Student: A tyrosine sits in a loop beside the strands of this site, on an FHA domain-containing protein from Myxococcaceae.

The target sequence is: MSSEDIAKGSMQLTRLTPEDGDVLERYGHLYDDLLHSIHLDFSDRTQRIGWAEVIFLARKEGGDPRGVHVRLRFLDVRAFQFTEGNSSYLVVDDGARITWKEGLVTLDLDPGPNGIDEPIPDRVSKFFITAKACEWAEEPIPE

The starting minibinder, 65 residues long, is: MSDRPRQTFRVDAIVPLREGFRSFVSRTLREAWEVLQANPDLPEVSFRFSLDFLDRTEARLRVSV

Backbone model:
């Protein structure tokens, strides 16, 4: 039970479904955008299955010039990996995508050197979160 | 019922965004995850990990088990 969500200020997140495809497409797959935060929480006393949350600072043509937060919340995390890249900070250099396979949803932040358009078969991502469900929202940047 | 204090692991650090940063975070996360998985029968064990990018030079890494 997420009692903090009841206390007020609950985010209005939208459940993603396979029919939604890759919601990140509307942000150009986050090319040139920044990873703002990653959070993983396995505090459910009844299971060792938890949730994850990723926030990006993203810019969208015609939107707020300061950008927006794109929040992704993953429920029932089944796998994740976070491995060293080439830069001194976490810029989304190769783009990001959301994929659906066998009832699971994956955020892939390491889709390959050719980016989103030319996936490499059998590539093992070094930077991903896979879960049973994902919710998301576009939010203004807090002040 | 256990009367012993729960074993804990906690890191809360400001980490520079420079060579080795992602490897350090990845290793820390993997080590914490392995500790959690090695003790599946601890009923109140929780795992929290967060990485917050404060600016282009530093991030705050927090891990607790």
């Amino acid at each position: 039970m997420s009692s903090e969500d009841i206390a007020k200020g609950s985010m209005q997140l939208t459940r993603l479904t396979p029919e939604d495809g890759d919601v990140l497409e509307r942000y150009g797959h986050l090319y040139d955008d920044l990873l703002h935060s990653i959070h993983l929480d396995f505090s459910d006393r009844t299971q060792r299955i938890g949730w994850a949350e990723v926030i990006f600072l993203a810019r969208k043509e015609g939107g707020d010039p300061r950008g927006v937060h794109v929040r992704l919340r993953f429920l029932d995390v089944r796998a994740f990996q976070f491995t060293e890249g080439n830069s001194s900070y976490l810029v989304v250099d190769d783009g990001a995508r959301i994929t659906w396979k066998e009832g699971l949803v994956t955020l892939d932040l390491d889709p390959g050197p050719n980016g989103i358009d030319e996936p490499i078969p059998d590539r093992v991502s070094k930077f991903f979160i896979t879960a049973k469900a994902c919710e998301w929202a576009e939010e203004p940047i807090p002040e | 019922m256990s009367d012993r204090p729960r074993q804990t692991f906690r890191v809360d650090a400001i980490v520079p965004l420079r060579e080795g940063f992602r490897s350090f975070v990845s290793r820390t996360l993997r080590e914490a995850w392995e500790v959690l998985q090695a003790n599946p029968d601890l009923p109140e064990v929780s795992f929290r990990f967060s990485l917050d990018f404060l600016d282009r030079t530093e991030a705050r890494l927090r891990v607790s088990v």

How do the two meet?

Tutor: All structures and outcomes here come from computation rather than laboratory measurement. That tyrosine is target Y89. Nearby, the binder's second strand pairs with a target strand: binder F47, F49, L51 and F53 form backbone hydrogen bonds with target F42, L40, I38 and H36, respectively. The binder's first helix lies against target F80, F82 and E84.

Student: Taking that as the working design, what happens with G20E in a loop and F53Q in the pairing strand?

Tutor: The variant scores about the same. Position 20 has no steady target contact either way. Q53 loses phenylalanine's packing against target L35 but keeps the backbone bond and still touches H36 and L90. Binder L17 and L51 gain packing on target L90 and I38, which may compensate. Neither replacement is kept.

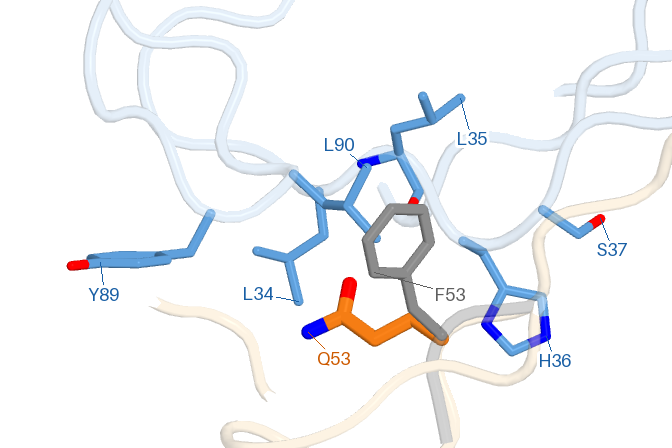
F53Q near target L35, H36 and L90, with the old side chain gray, the new one orange and target residues blue. Each close-up shows one of several predicted models, with close polar atoms joined by dashes; the description keeps to bonds found in a majority of the models.

Student: What about L29H, in the first helix?

Tutor: The modelled interface holds level, so L29 stays. Leucine only grazes target F82, whereas histidine rests against F80 and F82 and hydrogen-bonds to the F82 backbone. The cost of burying a polar ring may cancel those gains.

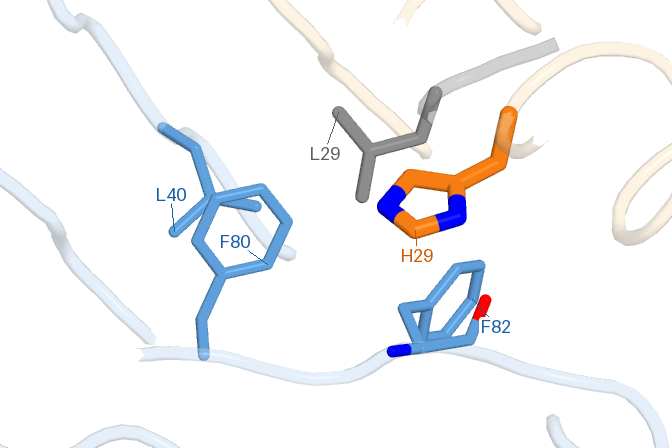
L29H with target L40, F80 and F82.

Student: And V25M, a turn earlier?

Tutor: Predicted binding is essentially unchanged. Valine has no lasting target contact here, while the longer methionine reaches target Y89, to no evident benefit.

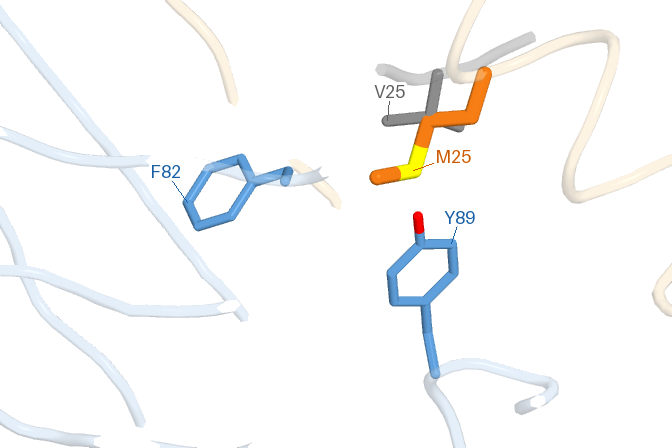
V25M beside target F82 and Y89.

Student: How does V25L compare?

Tutor: It also scores level with the working design. Leucine reaches target Y89 as methionine does, so simply touching that ring from here seems insufficient. V25 remains.

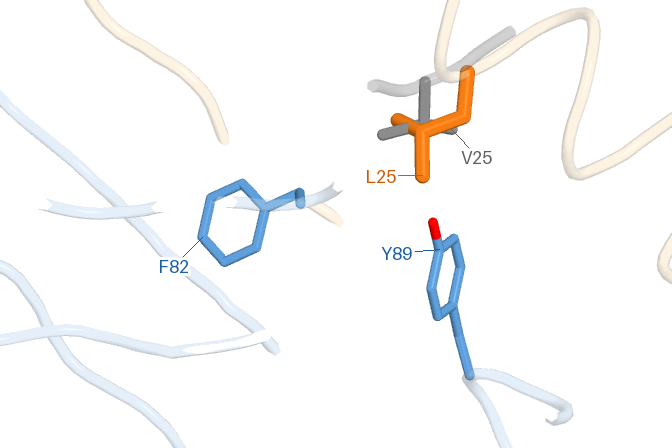
V25L beside target F82 and Y89.

Student: What do L51D and F53D do in the pairing strand?

Tutor: The modelled interface deteriorates sharply. The original residues bond to the backbone of target I38 and H36, and F53 covers target L35 and L90. The variant cannot be placed reliably, so its contacts are unknown. Aspartate is charged and a poor strand former, probably a bad match for this hydrophobic stretch.

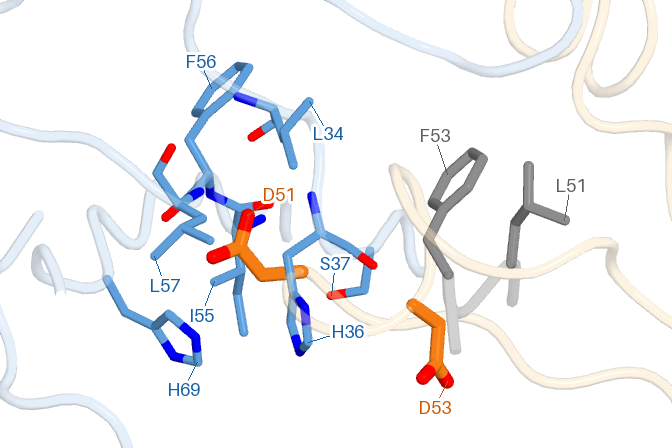
L51D and F53D laid onto the earlier design's pose, near target L34, H36 and S37.

Student: Suppose W33M in the helix comes with L51Q.

Tutor: That variant is predicted to bind worse, and its position on the target is uncertain. It removes both the tryptophan ring that lies on target F80 and the leucine opposite target I38. Either loss could be responsible.

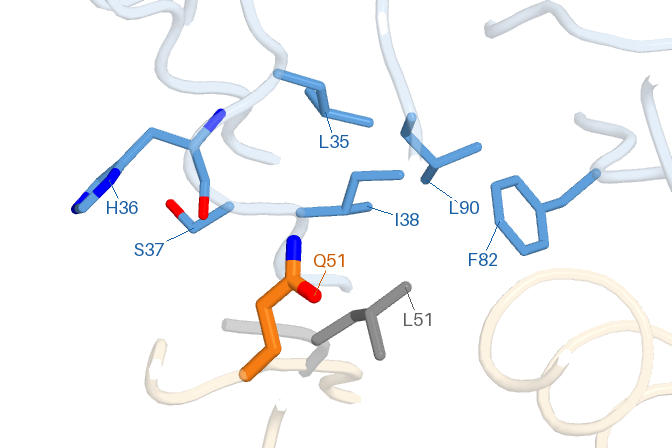
L51Q superimposed on the earlier design's pose, near target L35, I38 and F82.

Student: And L51Q with its neighbour D52N?

Tutor: It scores far below the working design, again without a dependable pose. Binder D52 originally just brushes target H36 and S37. Every variant with a polar residue at 51 fares worse, suggesting a need for a hydrophobic side chain, though none changes that position alone.

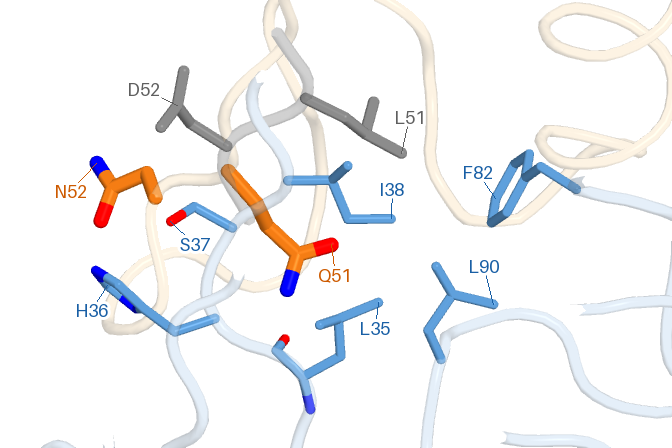
L51Q and D52N laid onto the earlier design's pose, with target H36, S37 and I38.

Student: What comes of F21S in the helix and F47Y in the strand?

Tutor: Predicted binding is worse, and no trustworthy arrangement emerges. Binder F21 has no steady target contact beforehand, while F47 lies against target L40 and F42. A hydroxyl may be unwelcome among those nonpolar groups, or serine may weaken the binder's helix. The starting sequence remains the working design.

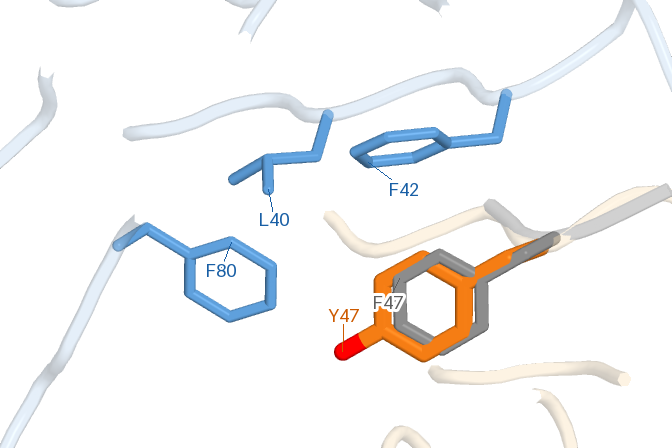
F47Y with target L40, F42 and F80.

Student: How about Q37E in the helix together with F47L?

Tutor: The modelled interface improves greatly, and this becomes the working design. Position 37 makes no steady target contact before or after. L47 keeps the backbone bond and packing with target F42 but gives up L40. Meanwhile binder V45 gains a backbone hydrogen bond to target R45, and binder L17 meets target L90. A smaller side chain at 47 may let the chains settle together, but the two replacements' effects cannot be separated.

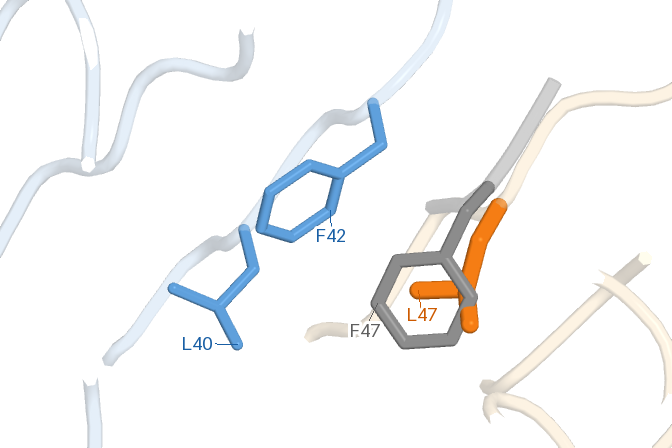
F47L beside target L40 and F42.

Student: From there, what does the charge reversal R22E do in the helix?

Tutor: It scores below the new working design. Arginine lies along target E84, G85, S87 and Y89 and bonds to the T83 backbone. Glutamate touches T83, E84 and Y89 without that bond. Binder residues 17 to 19 gain contacts with Y89, but binder L17, V25 and W33 lose their packing on target L90, Y89 and F80, respectively. Repulsion from target E84 is a plausible cause, and R22 stays.

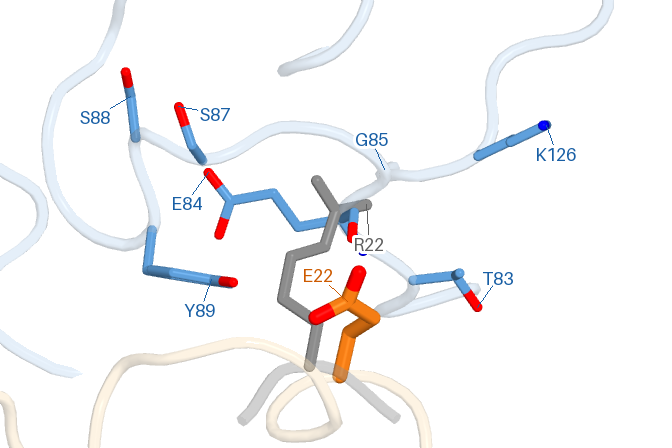
R22E with target T83, E84, S87 and Y89.

Student: What about S46T, just before the pairing strand, and D55M within it?

Tutor: The modelled interface deteriorates, so neither is kept. Serine rests on target S43, whereas threonine only skims F42. Position 55 hardly reaches target L90 in either form. Binder R22 gains contacts, but V25, L29 and W33 lose theirs with target Y89, F82 and F80. That loosening along the helix may explain the result, whichever replacement causes it.

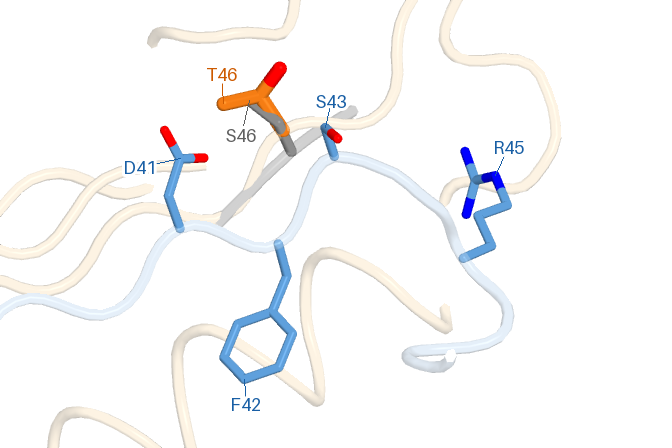
S46T near target D41, F42, S43 and R45.

Student: What happens with L47W?

Tutor: The variant is predicted to bind worse. Tryptophan keeps the backbone bond and extends the packing from target F42 to L40 and F80, so the contacts alone don't explain the decline. Taken with the phenylalanine and tyrosine variants, it suggests that an aromatic ring is too bulky here. L47 stays.

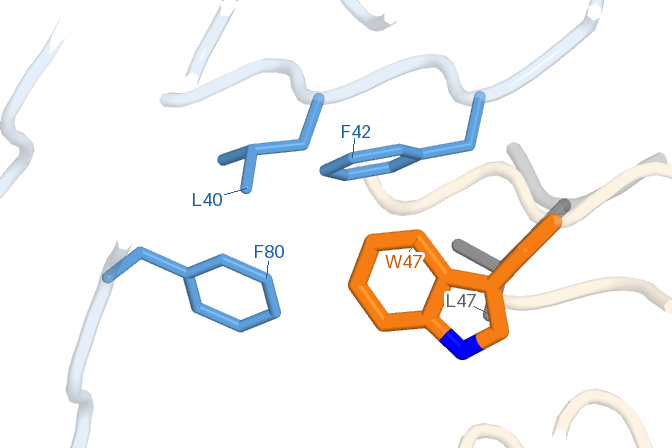
L47W among target L40, F42 and F80.

Student: And R48K with F49N, in the middle of that strand?

Tutor: Predicted binding is far worse, with no reliable placement. In the working design, binder R48 forms a salt bridge with target D41, and F49 nestles among target I38, L40 and F82. Lysine preserves the charge, while asparagine puts a small polar group in a hydrophobic spot. F49N is therefore the likelier cause, though that is an inference. Both are dropped.

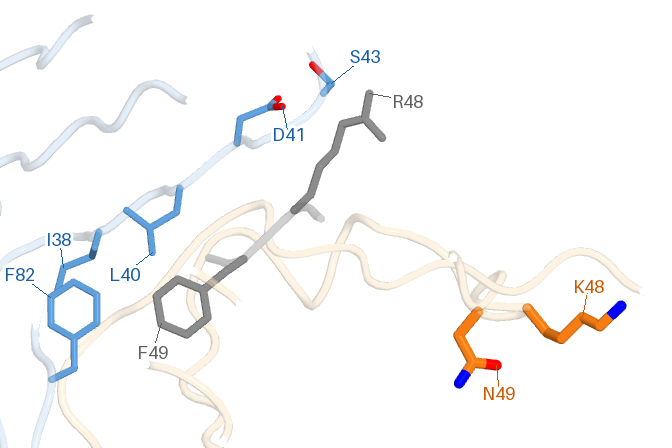
F49N and R48K laid onto the earlier design's pose, with target I38, L40, D41 and F82.

Student: How does L36F, late in the helix, fare alongside F49L?

Tutor: The pair scores about level with the working design and isn't adopted. Position 36 shifts its packing from target R45 to F42. L49 keeps its packing and backbone bond with target L40 and adds a backbone bond to H39, but no longer reaches I38 or F82. Binder V45 also loses its bond to target R45.

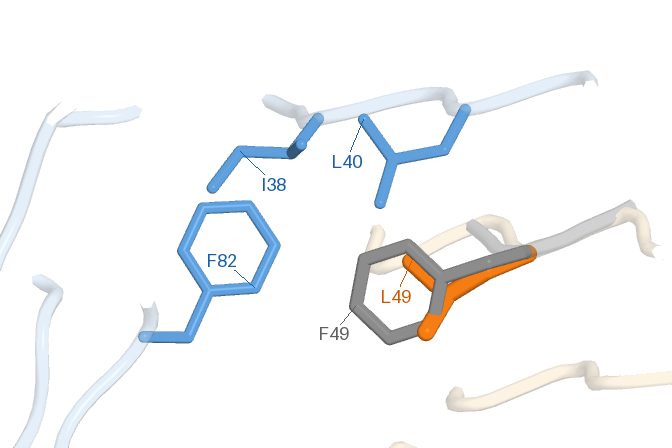
F49L with target I38, L40 and F82.

Student: What does L36F do alone?

Tutor: The modelled interface improves, and F36 joins the working design. Where leucine touches target R45, phenylalanine lies against both F42 and R45 and makes a backbone hydrogen bond to R45. Its flat ring plausibly suits both an aromatic neighbour and an arginine. The comparison also implies that F49L cancels this gain in the preceding variant, probably by filling its hydrophobic patch less fully.

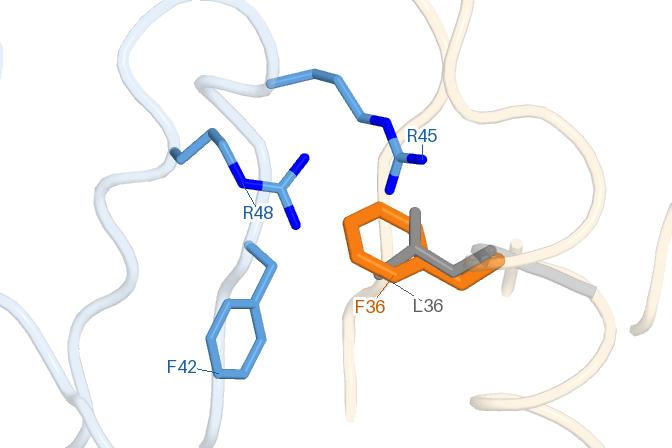
L36F beside target F42, R45 and R48.

Student: What about R22Y in the helix and N39Y in the loop after it?

Tutor: This variant scores above the working design and takes its place. Y22 gives up arginine's bonds to the backbone of target T83 and S87. It lies against target T83, E84, Y89 and F127 and bonds to the Y89 backbone, while binder L17, R18 and E19 also engage Y89. At position 39, the backbone hydrogen bond moves from target R45 to target R48. Tyrosine's ring and hydroxyl seem suited to the partly aromatic, partly polar surroundings of position 22, but either replacement could supply the gain.

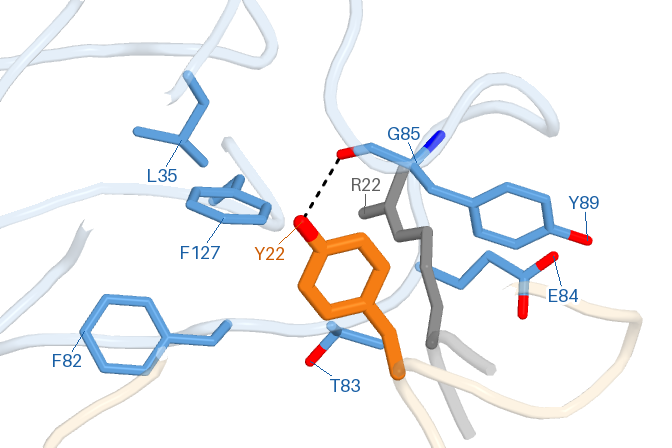
R22Y with target T83, E84, Y89 and F127.

Student: What follows from E31R in the helix and E58L in the third strand?

Tutor: Binding is predicted to be worse, so both glutamates stay. Neither position has a steady target contact before or after, and binder Y22 and S23 even gain backbone bonds to target E84. The contacts don't account for this result.

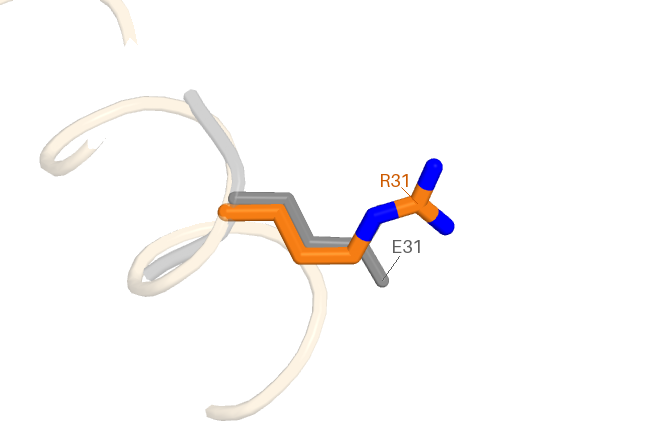
E31R, with no target residue close enough to be drawn.

Student: And the helix neighbours F21Y and Y22H?

Tutor: The modelled interface deteriorates. Binder F21 rests on target Y89 in the working design, whereas Y21 touches S88 and bonds to its backbone. H22 still meets target E84 and Y89 and adds F82, but loses T83 and F127 and bonds to the S87 backbone instead of Y89's. Binder S23 and V25 gain contacts, while residues 17 to 19 let go of Y89. A looser hold around that tyrosine may be the cost, though neither replacement is isolated.

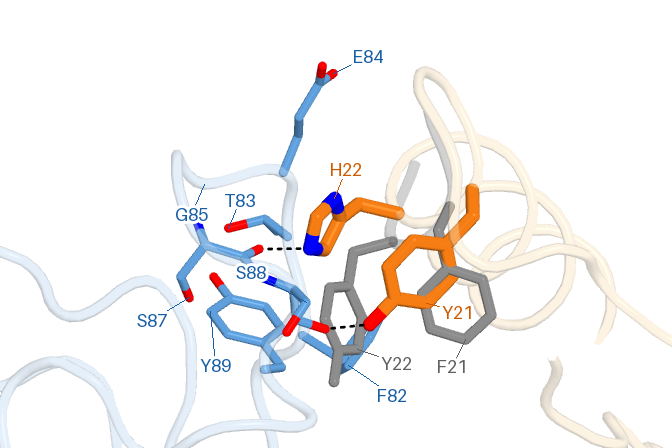
Y22H and F21Y near target F82, E84, S87, S88 and Y89.

Student: Which design comes out best overall?

Tutor: The one carrying R22Y, L36F, Q37E, N39Y and F47L. It scores far above the start, and its interface is predicted with confidence.

Its sequence is: MSDRPRQTFRVDAIVPLREGFYSFVSRTLREAWEVFEAYPDLPEVSLRFSLDFLDRTEARLRVSV

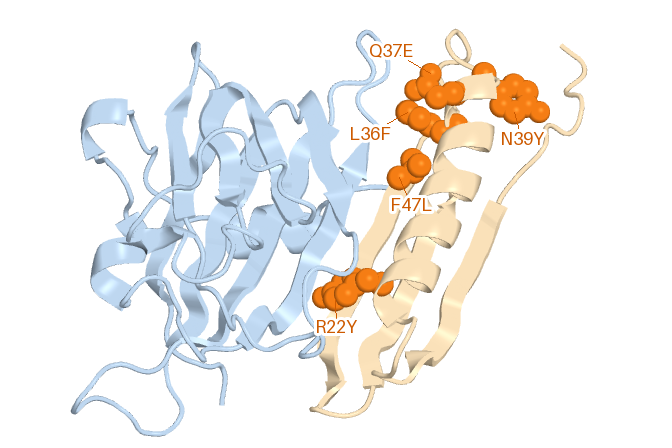
The whole final complex, with the target pale blue, the binder pale orange and the side chains that differ from the start as orange spheres.

Student: So what does this target want from a binder?

Tutor: The predictions favor a strand paired along target H36 to F42, with hydrophobic side chains sized to their places: leucine rather than an aromatic at binder 47, phenylalanine at 49 and probably leucine at 51. Binder R48 supplies a salt bridge to target D41, while position 53 appears to tolerate glutamine as well as phenylalanine.

On the helix, they favor phenylalanine at 36 against target F42, with binder W33 covering target F42 and F80. In the best design, binder F21, Y22 and the preceding loop gather around target Y89, although touching that residue does not ensure a gain.

They argue against glutamate at 22, tryptophan at 47 and, on the evidence of paired replacements, polar side chains at 49 or 51. Extra contacts alone are a poor guide, since the modelled interface seems to depend more on how well each side chain's size and polarity fit its place.